User: The target is dTDP-4-dehydrorhamnose 3,5-epimerase, and the starting design is a 71-residue minibinder.

Target: MKKIPTIFPEVWIIEPDVFKDERGFFLESYSIKKYKDVGFSWNFIQDNHSKSRKNTIRGLHFQIFPGQVKLVRCTKGQIWDIVVDIRENSPNFKKWFGIELTEENFKQILIPVGFAHGFSVLSDFAEIEYKVSSYYDPKLESGIRWNDPDIGVNWKIKNPILSNRDKIMPFLEDFLKEYKNPFG

Binder: RSRRRRRDRRGRLTPEERALRERRARRAADLLDVLARMVADADHGYTPGEREKGIRFLAENLADILEELAA

The two are predicted to dock like this:
Amino acid sequence: MKKIPTIFPEVWIIEPDVFKDERGFFLESYSIKKYKDVGFSWNFIQDNHSKSRKNTIRGLHFQIFPGQVKLVRCTKGQIWDIVVDIRENSPNFKKWFGIELTEENFKQILIPVGFAHGFSVLSDFAEIEYKVSSYYDPKLESGIRWNDPDIGVNWKIKNPILSNRDKIMPFLEDFLKEYKNPFG
Amino acid sequence: RSRRRRRDRRGRLTPEERALRERRARRAADLLDVLARMVADADHGYTPGEREKGIRFLAENLADILEELAA
Repeated sequence: MKKIPTIFPEVWIIEPDVFKDERGFFLESYSIKKYKDVGFSWNFIQDNHSKSRKNTIRGLHFQIFPGQVKLVRCTKGQIWDIVVDIRENSPNFKKWFGIELTEENFKQILIPVGFAHGFSVLSDFAEIEYKVSSYYDPKLESGIRWNDPDIGVNWKIKNPILSNRDKIMPFLEDFLKEYKNPFG
Repeated sequence: RSRRRRRDRRGRLTPEERALRERRARRAADLLDVLARMVADADHGYTPGEREKGIRFLAENLADILEELAA
């Protein structure tokens, strides 16, 4: 298993060991022992699954502190996965990182508390599965606008398809006027 | 600079300020509910350390909202 750094010291790319033969492939897509041994000691207690059509954007989402750590992988198709550092005291505040997660590259992204998460769908459709470290809480679930100009995410798509909820999320600056230090 | 008026010439909250205060009050109610569940240690999925830090975080944010509402 490979642990690959990103521009954020707290965010990691994971490449599991994949066994391939004429029947297809096998991988351990998660192992509590193996992930703990490389420093990922979070207890993932819930798995979520979604399917989305081409040009869908979901995000930018997070749960307010204590928050959720997420481990994200693409099981079908191809997504452009985005994380944004939304910690006001971070030297990387407002910076974003993108990576392609695909059914063929088997890459995963580990996203700690303090980062907003989203993705765009590059293939005809995509399915993702992600693990979270705490249960979904609708009173802590929050988001920032996908097209926030101060962040400037390049989603690699045109004419995005978004939920009504994602269309009306606040810009980051407005969100932070309502919540002081939302990630402790 | 903020240009938002909080009160009209009669000292009444403007419609915009009333709406803002109602949103902040509803958020405070949501945070209090989450705080209560963390204090009761009910169905949150956090570690003991995360729970303790979460209680402190929620209490601080709640206090800040209430202070702003009182101004």

How does the binder sit?

Model: The structures and outcomes here all come from computation, not measurement. Along the binder's first helix, R24 and R27 form salt bridges with target E178, D30 with K139, and R37 with D137, while L31, V34 and M38 rest against Y179, L140 and P66 respectively. Binder Y46, in a loop, meets target P66 and S134. On the second helix, K53 and F57 lie against target F65, with F57 also reaching I64 and P182.

User: Say we put N61R into the binder. Gain, loss, or no real change in predicted binding?

Model: A large predicted gain. On the second helix, N61 only grazes target Y179 and K180, whereas arginine lies against Y179, probably helped by its length. Binder L20 gains contact with target K177, and R23 and R24 with E178, although R24's salt bridge, R27's hydrogen bond to the E178 backbone and K53's contact with F65 go. This variant becomes the parent, the design that further substitutions build on.

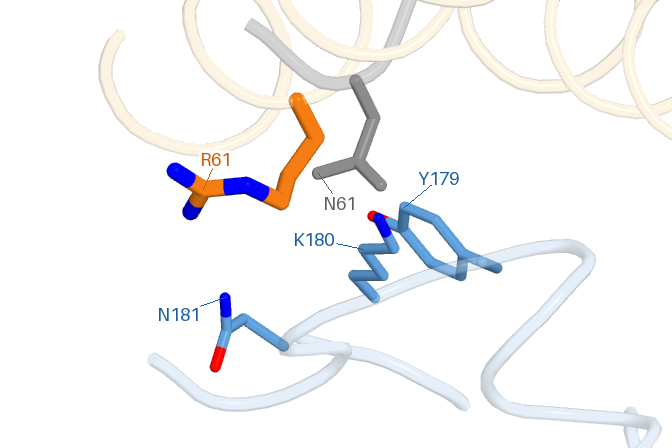
N61R near target Y179, K180 and N181, with the old side chain gray, the new one orange and target residues blue. The close-ups each come from a single predicted structure, whose polar contacts are dashed; the text follows the consensus of the predictions, so the two can differ.

User: Does the R61Y variant hold the target more tightly in the model?

Model: Seemingly not; its predicted grip loosens. Tyrosine leaves target Y179 for I64 and K180, hydrogen bonding to the K180 backbone. The binder shifts, gaining contacts with target S142, I64 and K139, but L20, R23 and R24 lose their packing against K177 and E178. The ring may favor a poorer overall placement, and R61 stays.

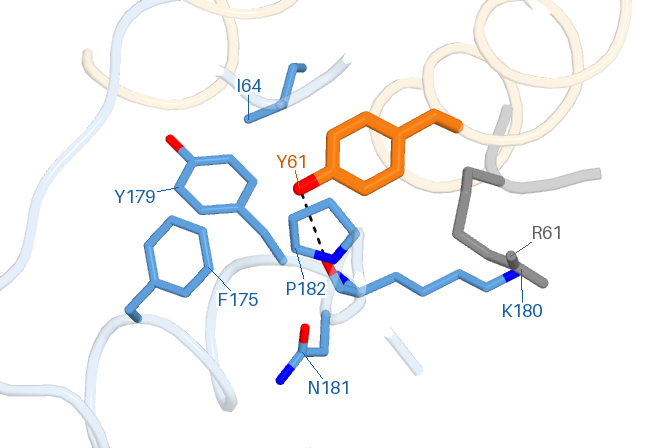
R61Y with target I64, Y179 and K180.

User: Does R27H reduce the binder's predicted affinity?

Model: Yes, it is predicted to fall sharply. R27, on the first helix, pairs with target E178 and leans on Y179. With histidine, no reliable bound arrangement emerges. A shorter, mostly uncharged side chain presumably cannot do both jobs.

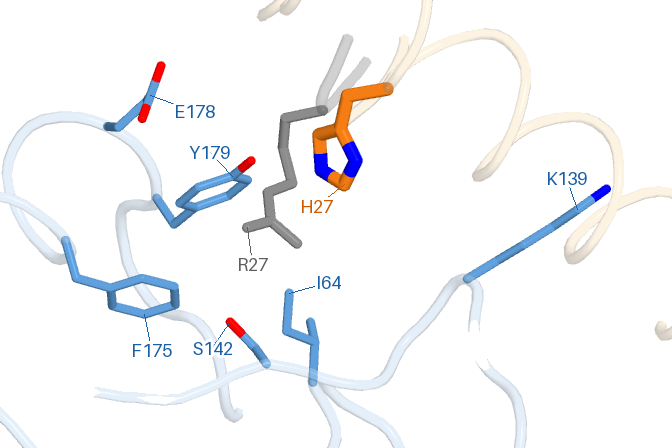
R27H with target E178 and Y179.

User: Tell me whether E68Q leaves modelled binding better or worse than the parent's.

Model: Worse, by prediction. E68, on the second helix, has no lasting target contact, and glutamine only brushes E178. Elsewhere, binder L20 loses target K177, and Y46 loses a hydrogen bond to the G67 backbone. Removing the charge may matter indirectly, but the local contacts don't explain it.

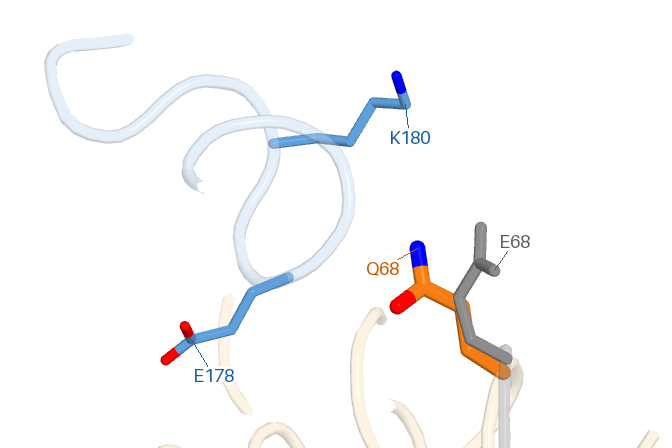
E68Q with target E178 and K180.

User: Suppose we make E68D. Gain, loss, or no real change?

Model: No real change is predicted. Neither acid holds a contact with the target, though binder R24 gains a hydrogen bond to the E178 backbone. Beside E68Q, this hints that charge matters more than length here. The parent keeps E68.

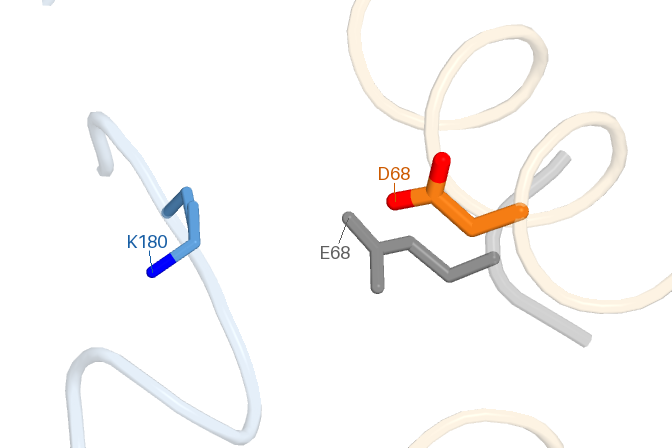
E68D with target K180.

User: Is the L31K variant expected to hold on more tightly?

Model: Seemingly not; its predicted grip loosens greatly. L31, on the first helix, sits against target Y179, and with lysine the model cannot place the binder dependably. Burying a charge at this greasy contact is probably costly.

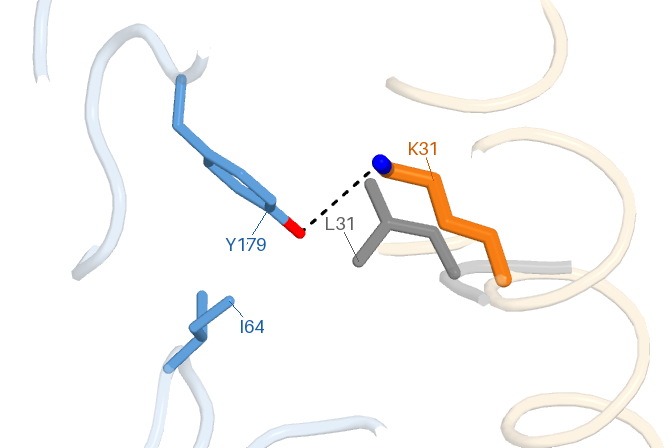
L31K with target I64 and Y179.

User: Does H44F lower the computed affinity?

Model: No, computed affinity seems to increase. In the binder's loop, H44 only skims target S134 and Y135. Phenylalanine lies against D137 and L140, and its backbone hydrogen bonds to that of Y135. The more hydrophobic ring likely suits L140 and settles the loop. The parent now carries N61R+H44F.

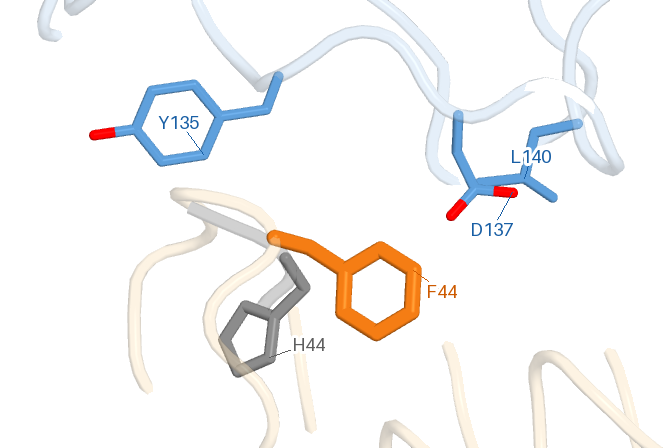
H44F with target Y135, D137 and L140.

User: Does F44V leave predicted binding better or worse than this parent's?

Model: Much worse, as modelled. Valine loses the backbone hydrogen bond and the contacts with target D137 and L140, hardly reaching Y135. Binder D43 also ends up near D137, putting two negative charges together. Hydrophobicity alone seems insufficient without the ring's reach.

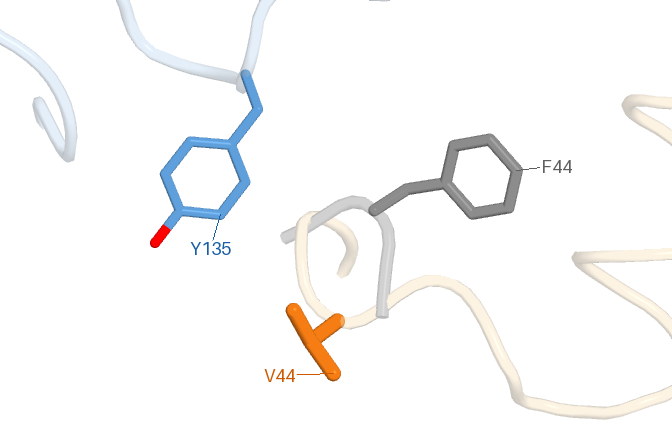
F44V with target Y135, the old binder laid onto the new pose.

User: Say we introduce R61S. Gain, loss, or no real change?

Model: A predicted loss. Serine still touches target Y179 and even hydrogen bonds to it, so the contacts alone don't account for the drop. Since arginine beats asparagine, tyrosine and serine, its long flexible chain, its charge or both may matter.

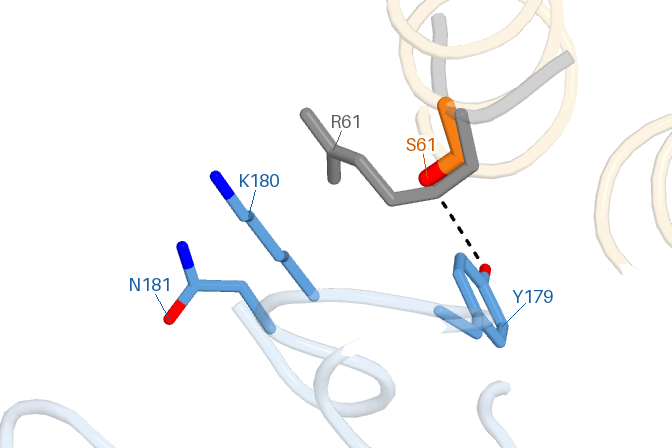
R61S with target Y179, K180 and N181.

User: Does Y46A tighten the modelled hold?

Model: Seemingly not; the modelled hold becomes far weaker. Y46 nestles against target P66 and S134 and hydrogen bonds to the G67 backbone, while alanine keeps none of this. Binder M38 also loses P66, and F44 loses D137 and its bond to Y135, suggesting that tyrosine braces the whole loop region.

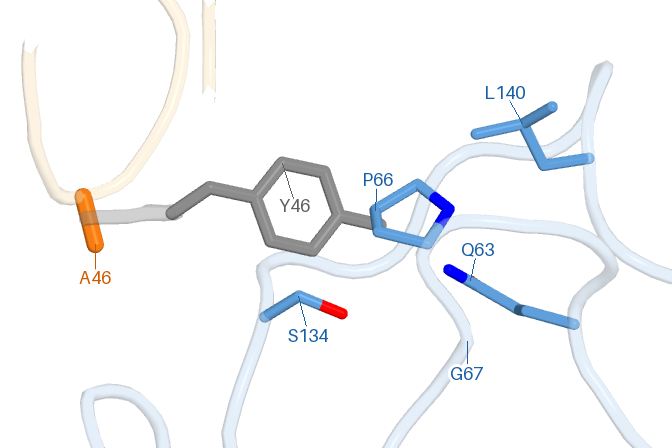
Y46A with target P66, G67 and S134.

User: Does G54L reduce predicted affinity?

Model: Yes, a steep decrease is predicted. G54, on the second helix, lies just within reach of target F65 and P66. Leucine leaves the complex without a trustworthy pose, probably because there is no room for its side chain.

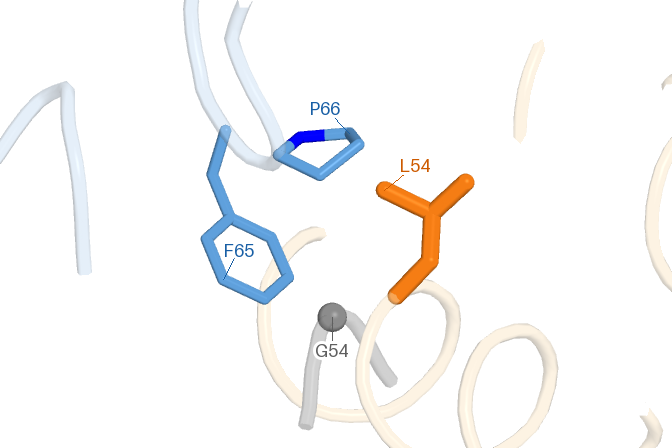
G54L with target F65 and P66.

User: Is R24Y predicted to bind better or worse than the parent?

Model: Far worse, the prediction says. Like arginine at this first-helix position, tyrosine hydrogen bonds to the target K177 backbone and touches E178, though binder R27 loses its packing against E178. That small difference hardly explains the drop; losing a positive charge near E178 may contribute.

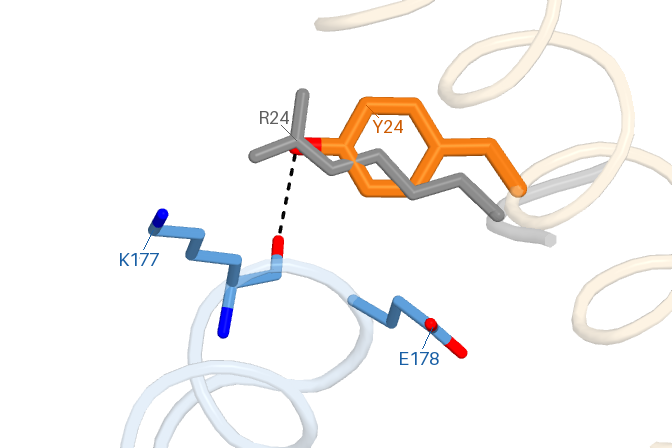
R24Y with target K177 and E178.

User: Suppose the substitution is R27M. Gain, loss, or no real change?

Model: A large computed loss. Methionine preserves the packing against target E178 and Y179 but cannot form the salt bridge. Binder L20 also loses K177, and I65 loses Y179. Together with R27H, this suggests that the position needs positive charge as well as length.

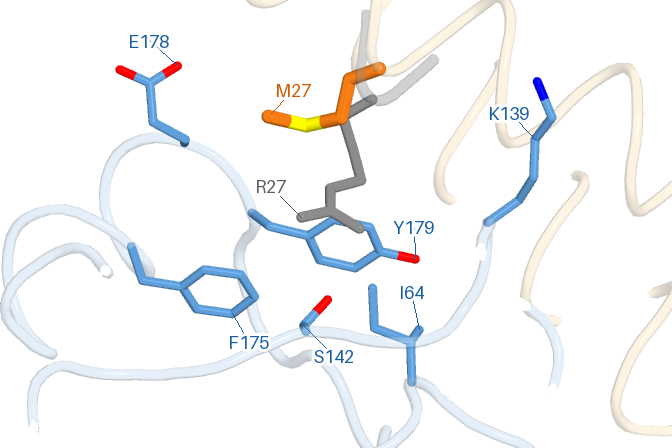
R27M with target E178 and Y179.

User: Does the M38G variant grip more tightly in the model?

Model: Seemingly not; it is predicted to be much looser. M38 covers target P66, and with glycine no convincing complex forms. Glycine removes that hydrophobic side chain and may also destabilize the first helix.

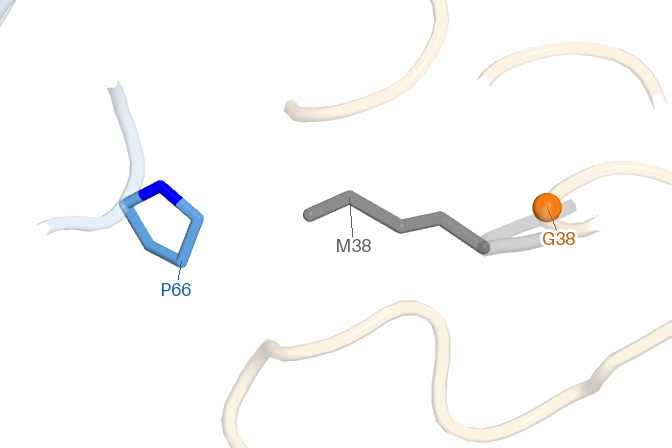
M38G with target P66.

User: Does L31I reduce the expected affinity?

Model: No, expected affinity seems steady. Isoleucine rests on target Y179 as leucine does, and binder R27 adds a hydrogen bond to S142. Set against L31K, this suggests that hydrophobic character matters more than exact branching. The parent keeps L31.

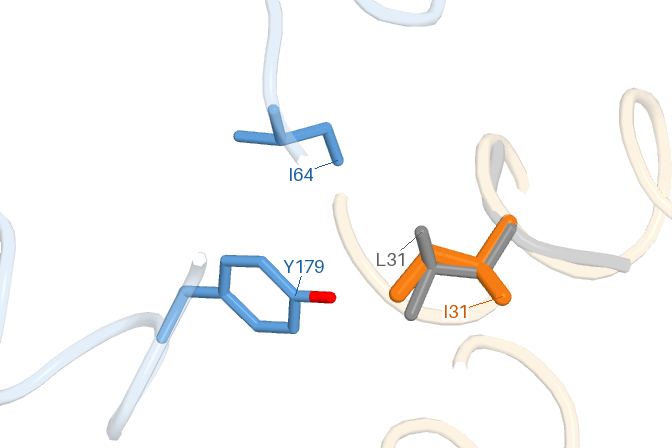
L31I with target I64 and Y179.

User: Tell me whether L58F leaves modelled binding better or worse.

Model: Much worse, by prediction. L58, on the second helix, makes only glancing contact with target F65 and Y179. Phenylalanine presses against F65 and L140, but binder L20 loses K177, and R24 and R27 lose their packing against E178. The added bulk may lever the first helix away.

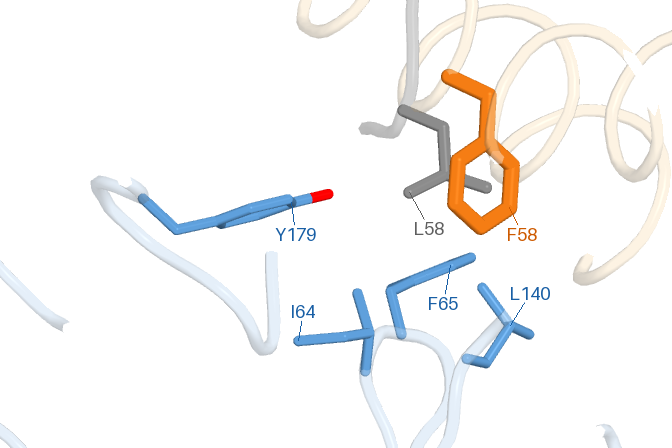
L58F with target F65, L140 and Y179.

User: Say we make R37S. Gain, loss, or no real change?

Model: A large predicted loss. R37, on the first helix, forms a salt bridge with target D137, while serine holds no contact. Binder F44 also loses D137 and L140, and R27 its packing against E178, so the bridge probably helps position its neighbors.

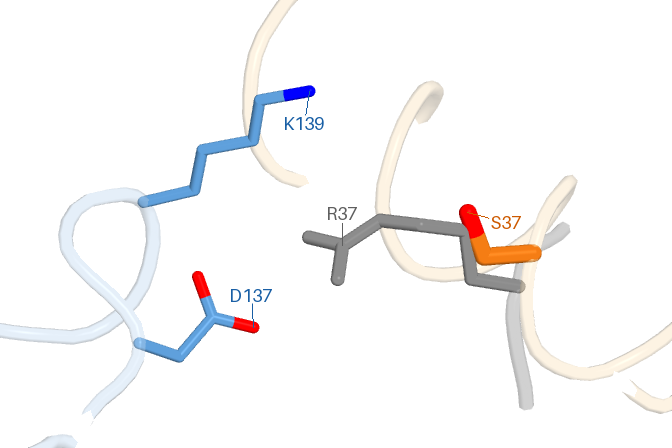
R37S with target D137 and K139.

User: Which design comes out best?

Model: N61R+H44F, which has a confidently modelled interface and is predicted to bind far better than the starting design.

Its sequence: RSRRRRRDRRGRLTPEERALRERRARRAADLLDVLARMVADADFGYTPGEREKGIRFLAERLADILEELAA

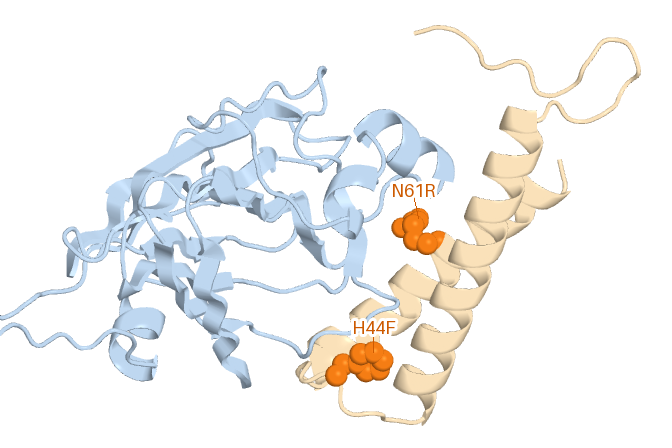
The final complex, with the target pale blue, the binder pale orange and the side chains of N61R+H44F as orange spheres.

User: What does this target want from a binder?

Model: The predictions favor arginines at binder positions 24 and 27 by target E178, at 37 by D137, and at 61 against Y179. They favor hydrophobic cover too: leucine or isoleucine at 31 on Y179, methionine at 38 on P66, phenylalanine at 44 on L140, and tyrosine at 46 by P66, G67 and S134. Binder D30, V34 and F57 also line the interface but are untested.

They disfavor extra bulk at 54 and 58, lysine at 31, smaller side chains at 38, 44 and 46, and uncharged replacements for those arginines. An acid at 68 seems worth keeping despite its lack of steady contact. New contacts alone are a poor guide, since R61Y and L58F both add some while disturbing the packing around target K177 and E178.